# Designing a minibinder for a phage major capsid protein

This site asks a binder to cover greasy surface while accommodating the charges around it. On the target, a phage major capsid protein from Verrucomicrobiota (possibly one domain of it), leucine, isoleucine and phenylalanine lie among acidic and basic side chains on a mostly helical face. Nothing here has been made or assayed: structures and outcomes alike are computed.

Target: MNPNTLKQIEKDIAALAKTLFKQFAKQAEADGKAFLETTKAQTEEWLQELAAGEISEKNFESLVRGERDLAEMTALKQAGLAQVSIDTFTRGVIDIIVNAALAAI

Starting binder, 92 residues: SEEKLKEVADKMREIIEENKNNVAEALAELMELIIREYGSDGLEAYGEAIEKAAEKKGEDDFEKVIEELAENLEELVEFFLELLELIAEKEQ

Here is the predicted structure of the unmutated complex.
């Protein structure tokens, strides 16, 4: 992914963190950015496959959403936040990544 | 645009109908729809809608608002209708 796309993803992760968590927004932002860092290389590989016509847009989206299992969200868990709030944030971060990646091609 | 808002509202109705028995899933799919259709502008409107919902409930913690929306379909529908109104205002 180009640097501008990654910068937009990081801005949107920060915005989502502030949207879903008032006093824990910084912890959420850190967890979301760590998830991005963990997953961005594989996501870019799949995006290249999509651009080459090797996989469909549906397949790309399904693959990226499968990365949900890689989300640690350690700071949010240590803060004691409810699992539904952490899951909502995790899914939102994936939504941001998918949307930005598809818009870039 | 009015055409896009109508299409999004129709998709919202479908998501809600498909997930009547799992309000938390409806919430997650509605958030997915807003991010897909509106990106950063959708996130900004989402934040404004959460702040308004928190104020109405007298709740200081946004995550508790999300928990309540994930448990009450009527409140979820009202929340997303407010969200669409906020998006419509930003597009004008």
């Amino acid at each position: 992914m180009n640097p501008n796309t990654l910068k937009q993803i990081e801005k949107d992760i920060a915005a989502l963190a502030k949207t879903l968590f008032k006093q824990f927004a910084k912890q959420a932002e850190a967890d979301g950015k760590a998830f991005l860092e963990t997953t961005k290389a594989q996501t870019e590989e799949w995006l290249q496959e999509l651009a080459a016509g090797e996989i469909s847009e549906k397949n790309f989206e399904s693959l990226v959403r499968g990365e949900r299992d890689l989300a640690e969200m350690t700071a949010l868990k240590q803060a004691g936040l409810a699992q539904v709030s952490i899951d909502t944030f995790t899914r939102g971060v994936i939504d941001i990544i998918v949307n930005a990646a598809l818009a870039a091609i | 645009s009015e055409e896009k808002l109508k299409e999004v509202a129709d998709k919202m109705r479908e998501i809600i109908e498909e997930n009547k028995n799992n309000v938390a899933e409806a919430l997650a799919e509605l958030m997915e729809l807003i991010i897909r259709e509106y990106g950063s502008d959708g996130l900004e409107a989402y934040g404004e809608a959460i702040e308004k919902a928190a104020e109405k409930k007298g709740e200081d913690d946004f995550e508790k608002v999300i928990e309540e929306l994930a448990e009450n379909l009527e409140e979820l529908v009202e929340f997303f209708l407010e969200l669409l109104e906020l998006i419509a205002e930003k597009e004008q």

Mutations are always in the binder, and each step is compared with the running best, initially the starting design.

Step 1. Met31Leu + Leu43Ile + Glu63Asp + Glu67Gln alters the main contact helices. Met31 rests on target Thr88 and Gly92, and Leu43 on target Asp12, Leu16 and Ile96. Glu63 meets target Leu20, Phe21, Leu81 and Ser85, and Glu67 target Ala82 and Val84. The variant ranks higher and becomes the running best. Leu31 switches to target Leu16, Ile43 adds target Ala15, Asp63 hydrogen-bonds to target Ser85 and the Ala82 backbone, and Gln67 keeps target Ala82. The fit may be snugger, but no single mutation can take the credit.

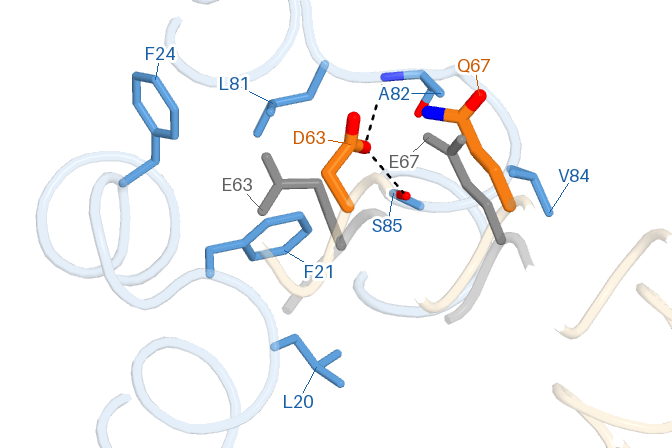
Glu63Asp and Glu67Gln near target Leu81, Ala82, Val84 and Ser85, with old side chains gray, new ones orange and target residues blue. Here and below, any dashes link polar atoms that lie close in one sampled model; a bond that most other predictions lack is treated as absent in the text.

Step 2. Asp61Gly + Ile66Glu replaces a loop residue with no stable target contact and an isoleucine grazing target Val84 and Ser85. This ranks lower. Glu66 only brushes target Leu20, Phe21 and Ser85, and binder Asp63 loses its hydrogen bond to that serine. A charge beside greasy residues is a plausible cause, though glycine could also loosen the loop.

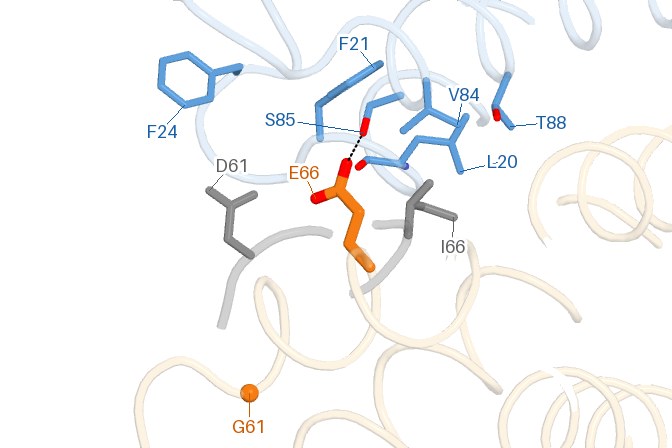
Ile66Glu and Asp61Gly, with target Leu20, Phe21, Val84 and Ser85.

Step 3. Gly47Leu adds a side chain where the binder's third helix skims target Thr19. The design ranks far lower. Leu47 does pack against that threonine, but binder Leu31 comes off target Leu16. The added bulk probably wedges the helices apart, so a new contact need not be a gain.

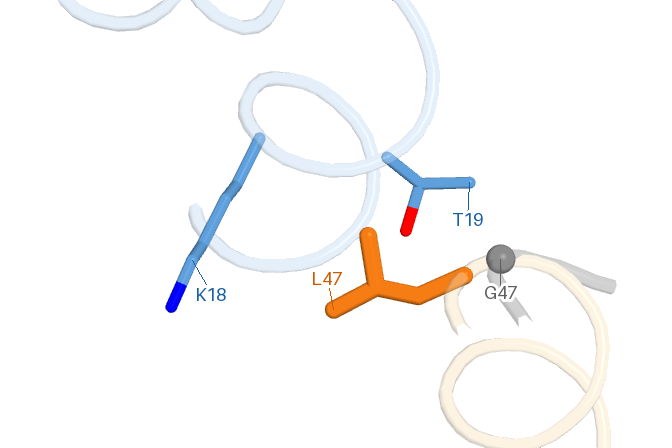
Gly47Leu beside target Lys18 and Thr19.

Step 4. Glu32Ile removes a glutamate that forms a salt bridge with target Arg65 but also lies against the like-charged target Asp95. The result ranks lower. Ile32 packs on target Arg91 and Asp95, yet cannot pair with a charge. The salt bridge seems worth more than relief from repulsion.

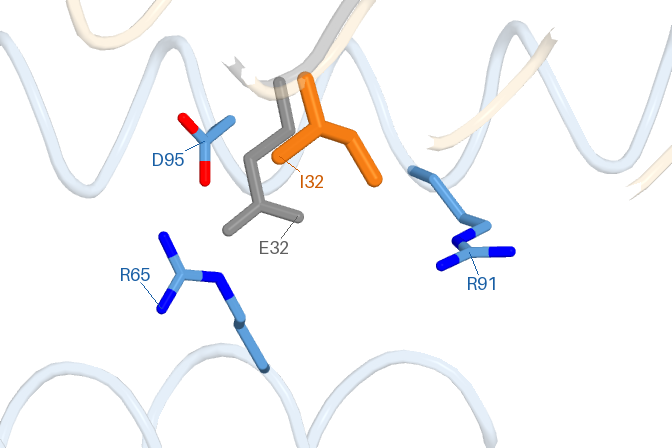
Glu32Ile among target Arg65, Arg91 and Asp95.

Step 5. Phe62Tyr adds a hydroxyl to a ring resting on target Leu20. It ranks higher and is carried forward. Tyr62 spreads across target Thr19, Leu20, Phe21 and Lys22, while binder Leu31 gains target Gly92. Tyrosine likely suits this edge because its ring covers nonpolar surface while its tip tolerates water.

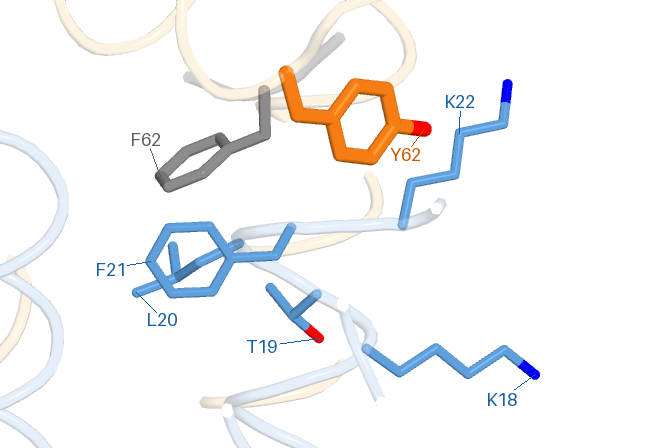
Phe62Tyr alongside target Thr19, Leu20, Phe21 and Lys22.

Step 6. Leu31Gln + Ser40Thr changes a leucine seated on target Leu16 and Gly92 and a serine hydrogen-bonded to target Gln8 and Asp12. The pair ranks much lower. Gln31 makes only glancing contacts, and Thr40 keeps just the bond to target Asp12. A polar amide on a greasy patch and the missing hydrogen bond could each contribute.

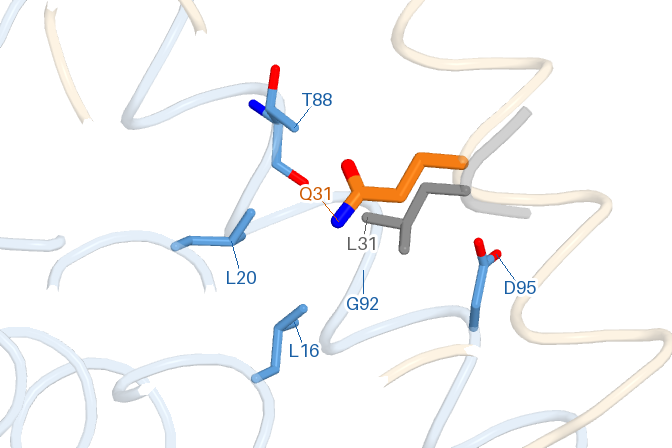
Leu31Gln near target Leu16, Leu20, Thr88 and Gly92.

Step 7. Ile43Leu restores the starting residue where isoleucine contacts target Asp12, Ala15, Leu16 and Ile96. Though the two are isomers, the variant ranks far lower. Leu43 misses target Ala15 and Ile96, and binder Leu31 loses target Leu16 and Gly92. Shape appears decisive: isoleucine, branching nearer the backbone, seems to seat both itself and its neighbor better.

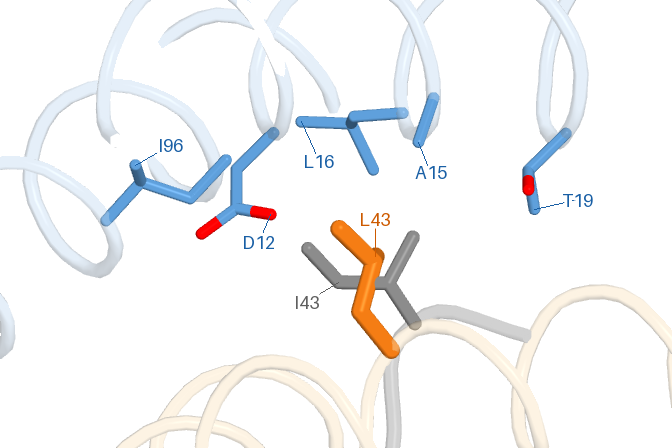
Ile43Leu against target Asp12, Ala15, Leu16 and Ile96.

Step 8. Glu32Tyr + Ile35Asn + Tyr62Leu + Ile66Leu spans the interface. Glu32 pairs with target Arg65, Ile35 covers target Gly92, Asp95 and Ile96, Tyr62 lies along target Thr19 to Lys22, and Ile66 touches target Leu20 and Ser85. The combination ranks far lower. No reliable binding arrangement emerges, so there are no new contacts to read. Giving up a salt bridge, nonpolar packing and a ring together may be too much.

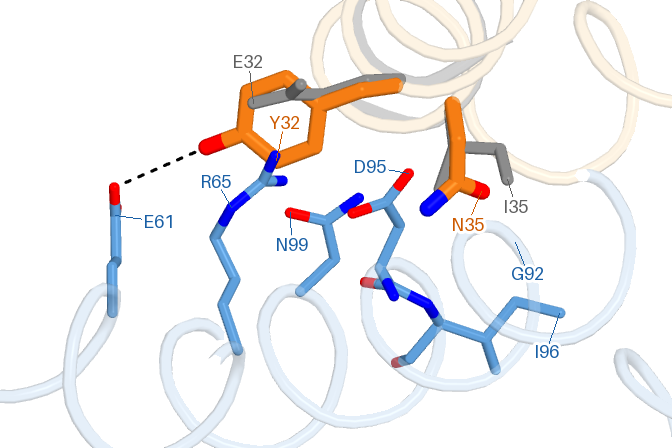
Glu32Tyr and Ile35Asn near target Arg65, Gly92, Asp95 and Ile96.

Step 9. Glu32Arg + Asp60Phe reverses the charge facing target Arg65 and Asp95 and replaces a loop residue just reaching target Lys22. The ranking is about level, and the running best stays. Arg32 pairs with target Glu61, though it lies near target Arg65, and binder Glu29 picks up salt bridges to target Arg65 and Arg91. Phe60 finds no lasting partner. This mixed patch apparently accepts either charge when the pairs can rearrange.

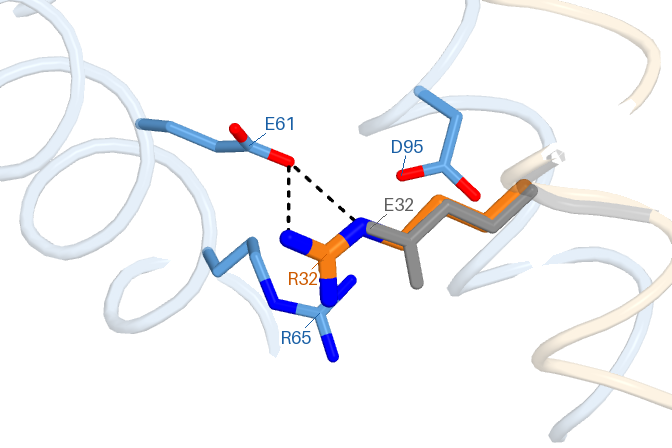
Glu32Arg among target Glu61, Arg65 and Asp95.

Step 10. Ala28Ile + Leu84Val enlarges an alanine touching target Arg91 and trims a leucine with no regular target contact. This ranks higher, giving a new running best. Ile28 reaches target Asp87, Thr88 and Arg91, binder Leu31 gains target Thr88, and binder Glu32 now forms a salt bridge with target Arg91. Binder Val84 stays off the interface. Filling spare room at 28 is the likelier explanation, although neither mutation is tried alone.

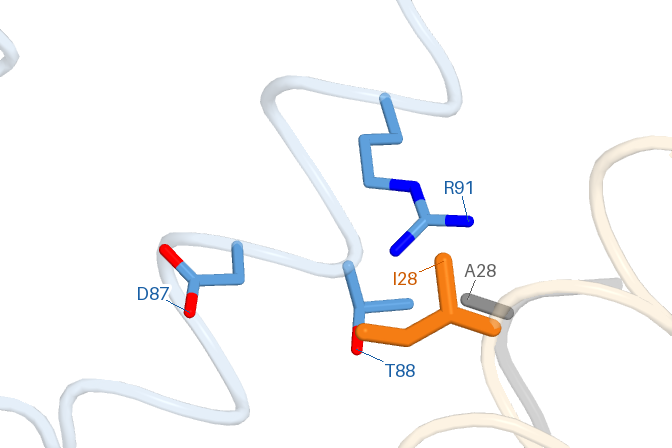
Ala28Ile beside target Asp87, Thr88 and Arg91.

Step 11. Glu29Ala + Ile43Glu + Ile50Val + Tyr62Arg combines light and close contacts. Glu29 grazes target Arg91, and Ile50 target Thr19 and Leu20. Ile43 packs on target Asp12, Ala15, Leu16 and Ile96, and Tyr62 on target Thr19, Leu20 and Lys22. The design ranks much lower, and its placement cannot be predicted with confidence. Glu43 would bring an acid beside target Asp12 and Arg62 a base beside target Lys22, both plausible liabilities.

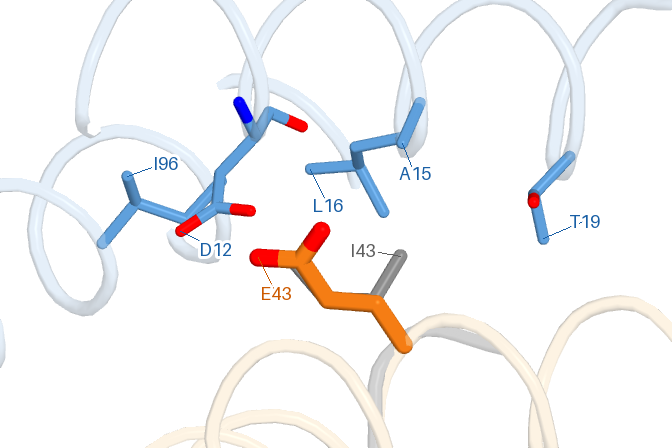
Ile43Glu laid onto the earlier design's pose, with target Asp12, Ala15, Leu16 and Ile96.

Step 12. Glu2Leu + Glu29Gln removes one acid away from the interface and another at the fringe of target Arg91. It ranks about the same and is not kept. Leu2 stays clear of the target and Gln29 still skims the arginine, suggesting that neither charge matters much here.

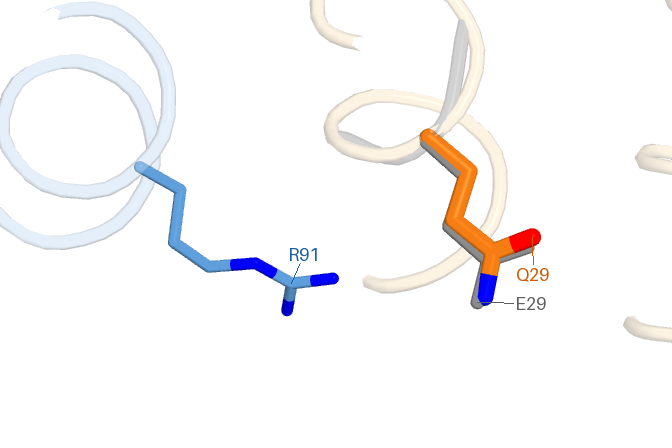
Glu29Gln near target Arg91.

Step 13. Tyr46Phe + Ile50Met changes a ring on target Leu20 and an isoleucine brushing target Thr19 and Leu20. The ranking hardly moves, so neither is adopted. Phe46 adds target Thr19 and Met50 merely grazes it, while binder Leu31 loses target Gly92. Small gains and losses may cancel.

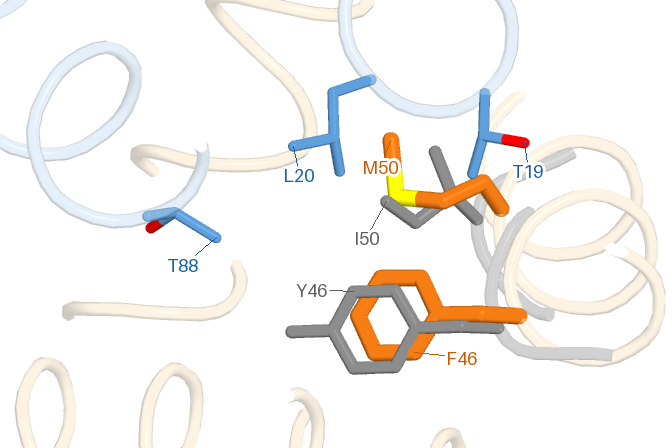
Tyr46Phe and Ile50Met with target Thr19, Leu20 and Thr88.

Step 14. Tyr62Trp enlarges the ring lying on target Thr19, Leu20 and Lys22. Tryptophan ranks lower. It retains target Thr19 and Lys22 but lets go of Leu20, so the larger ring probably fits this edge less well.

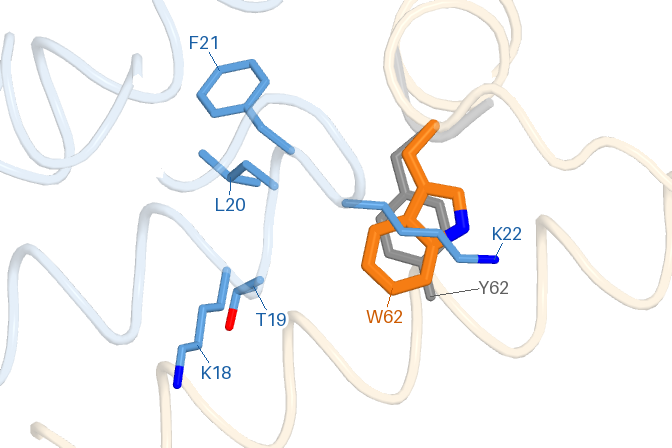
Tyr62Trp alongside target Thr19, Leu20 and Lys22.

Step 15. Glu2Leu + Tyr46Phe revisits the remote glutamate and the ring on target Leu20. The variant ranks level with the running best, which stands. Leu2 again makes no stable contact, and Phe46 keeps target Leu20, so the hydroxyl at 46 looks dispensable.

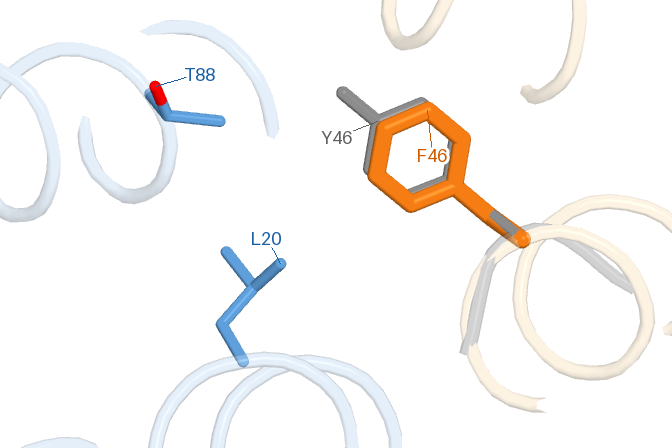
Tyr46Phe with target Leu20 and Thr88.

Step 16. Leu31Met + Ser40Pro + Gly47Asp + Asp63Glu alters packing and polar contacts. Leu31 sits on target Leu16, Thr88 and Gly92, and Gly47 skims target Thr19. Ser40 hydrogen-bonds to target Gln8 and Asp12, and Asp63 to target Ser85 and the Ala82 backbone. The set ranks far lower, and the binder shifts. Met31 keeps only target Thr88, Pro40 makes no lasting contact, Asp47 presses on target Thr19, and Glu63 loses target Ser85. Binder Ile35, Ile43 and Tyr62 also shed nonpolar contacts. Crowding and lost hydrogen bonds may both contribute.

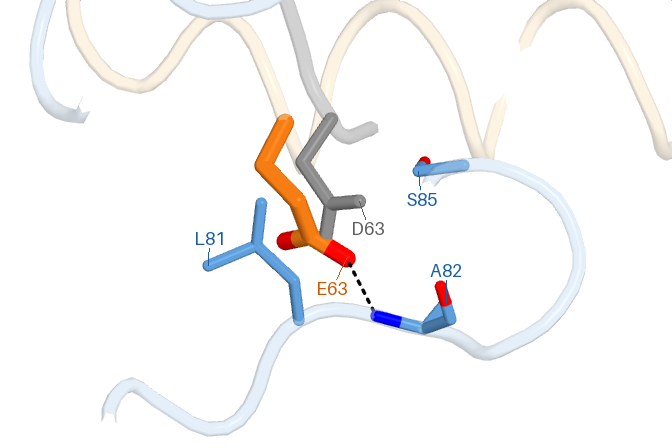
Asp63Glu near target Leu81, Ala82 and Ser85.

The best design overall comes from step 10 and carries Ala28Ile + Met31Leu + Leu43Ile + Phe62Tyr + Glu63Asp + Glu67Gln + Leu84Val. It ranks far higher than the start, with a confidently predicted interface.

Final binder: SEEKLKEVADKMREIIEENKNNVAEALIELLELIIREYGSDGIEAYGEAIEKAAEKKGEDDYDKVIQELAENLEELVEFFLELVELIAEKEQ

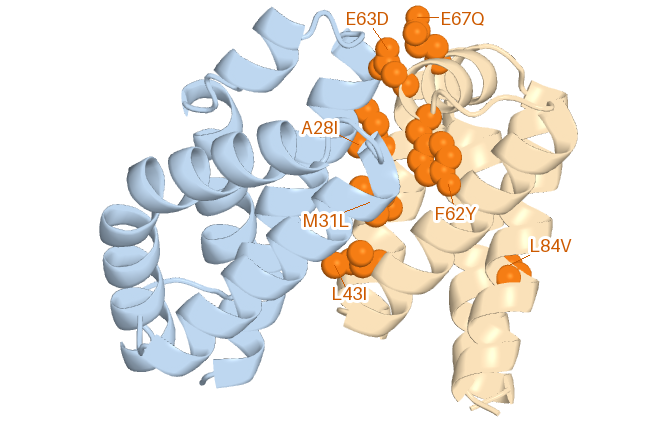
The final complex, with the target pale blue, the binder pale orange and side chains that differ from the start as orange spheres.

The predictions favor a closely fitted nonpolar center, with binder Ile28, Leu31, Ile35 and Ile43 covering target Leu16, Thr88, Gly92 and Ile96. Around target Leu20, they favor tyrosine at binder position 62, either tyrosine or phenylalanine at 46, and a nonpolar residue such as isoleucine at 66. The evidence is clearest for Ile43 and Tyr62, which are each tested by single mutations.

At the rim, the favored design hydrogen-bonds through binder Ser40 to target Gln8 and Asp12, and through binder Asp63 to target Ala82 and Ser85. Binder Glu25 and Glu32 pair with target Arg91, and position 32 seems to prefer a charge, possibly of either sign. The predictions argue against anything bulky in place of binder Gly47, leucine at 43 and tryptophan at 62, and, less directly, against polar or charged side chains at 31, 35, 43 and 66.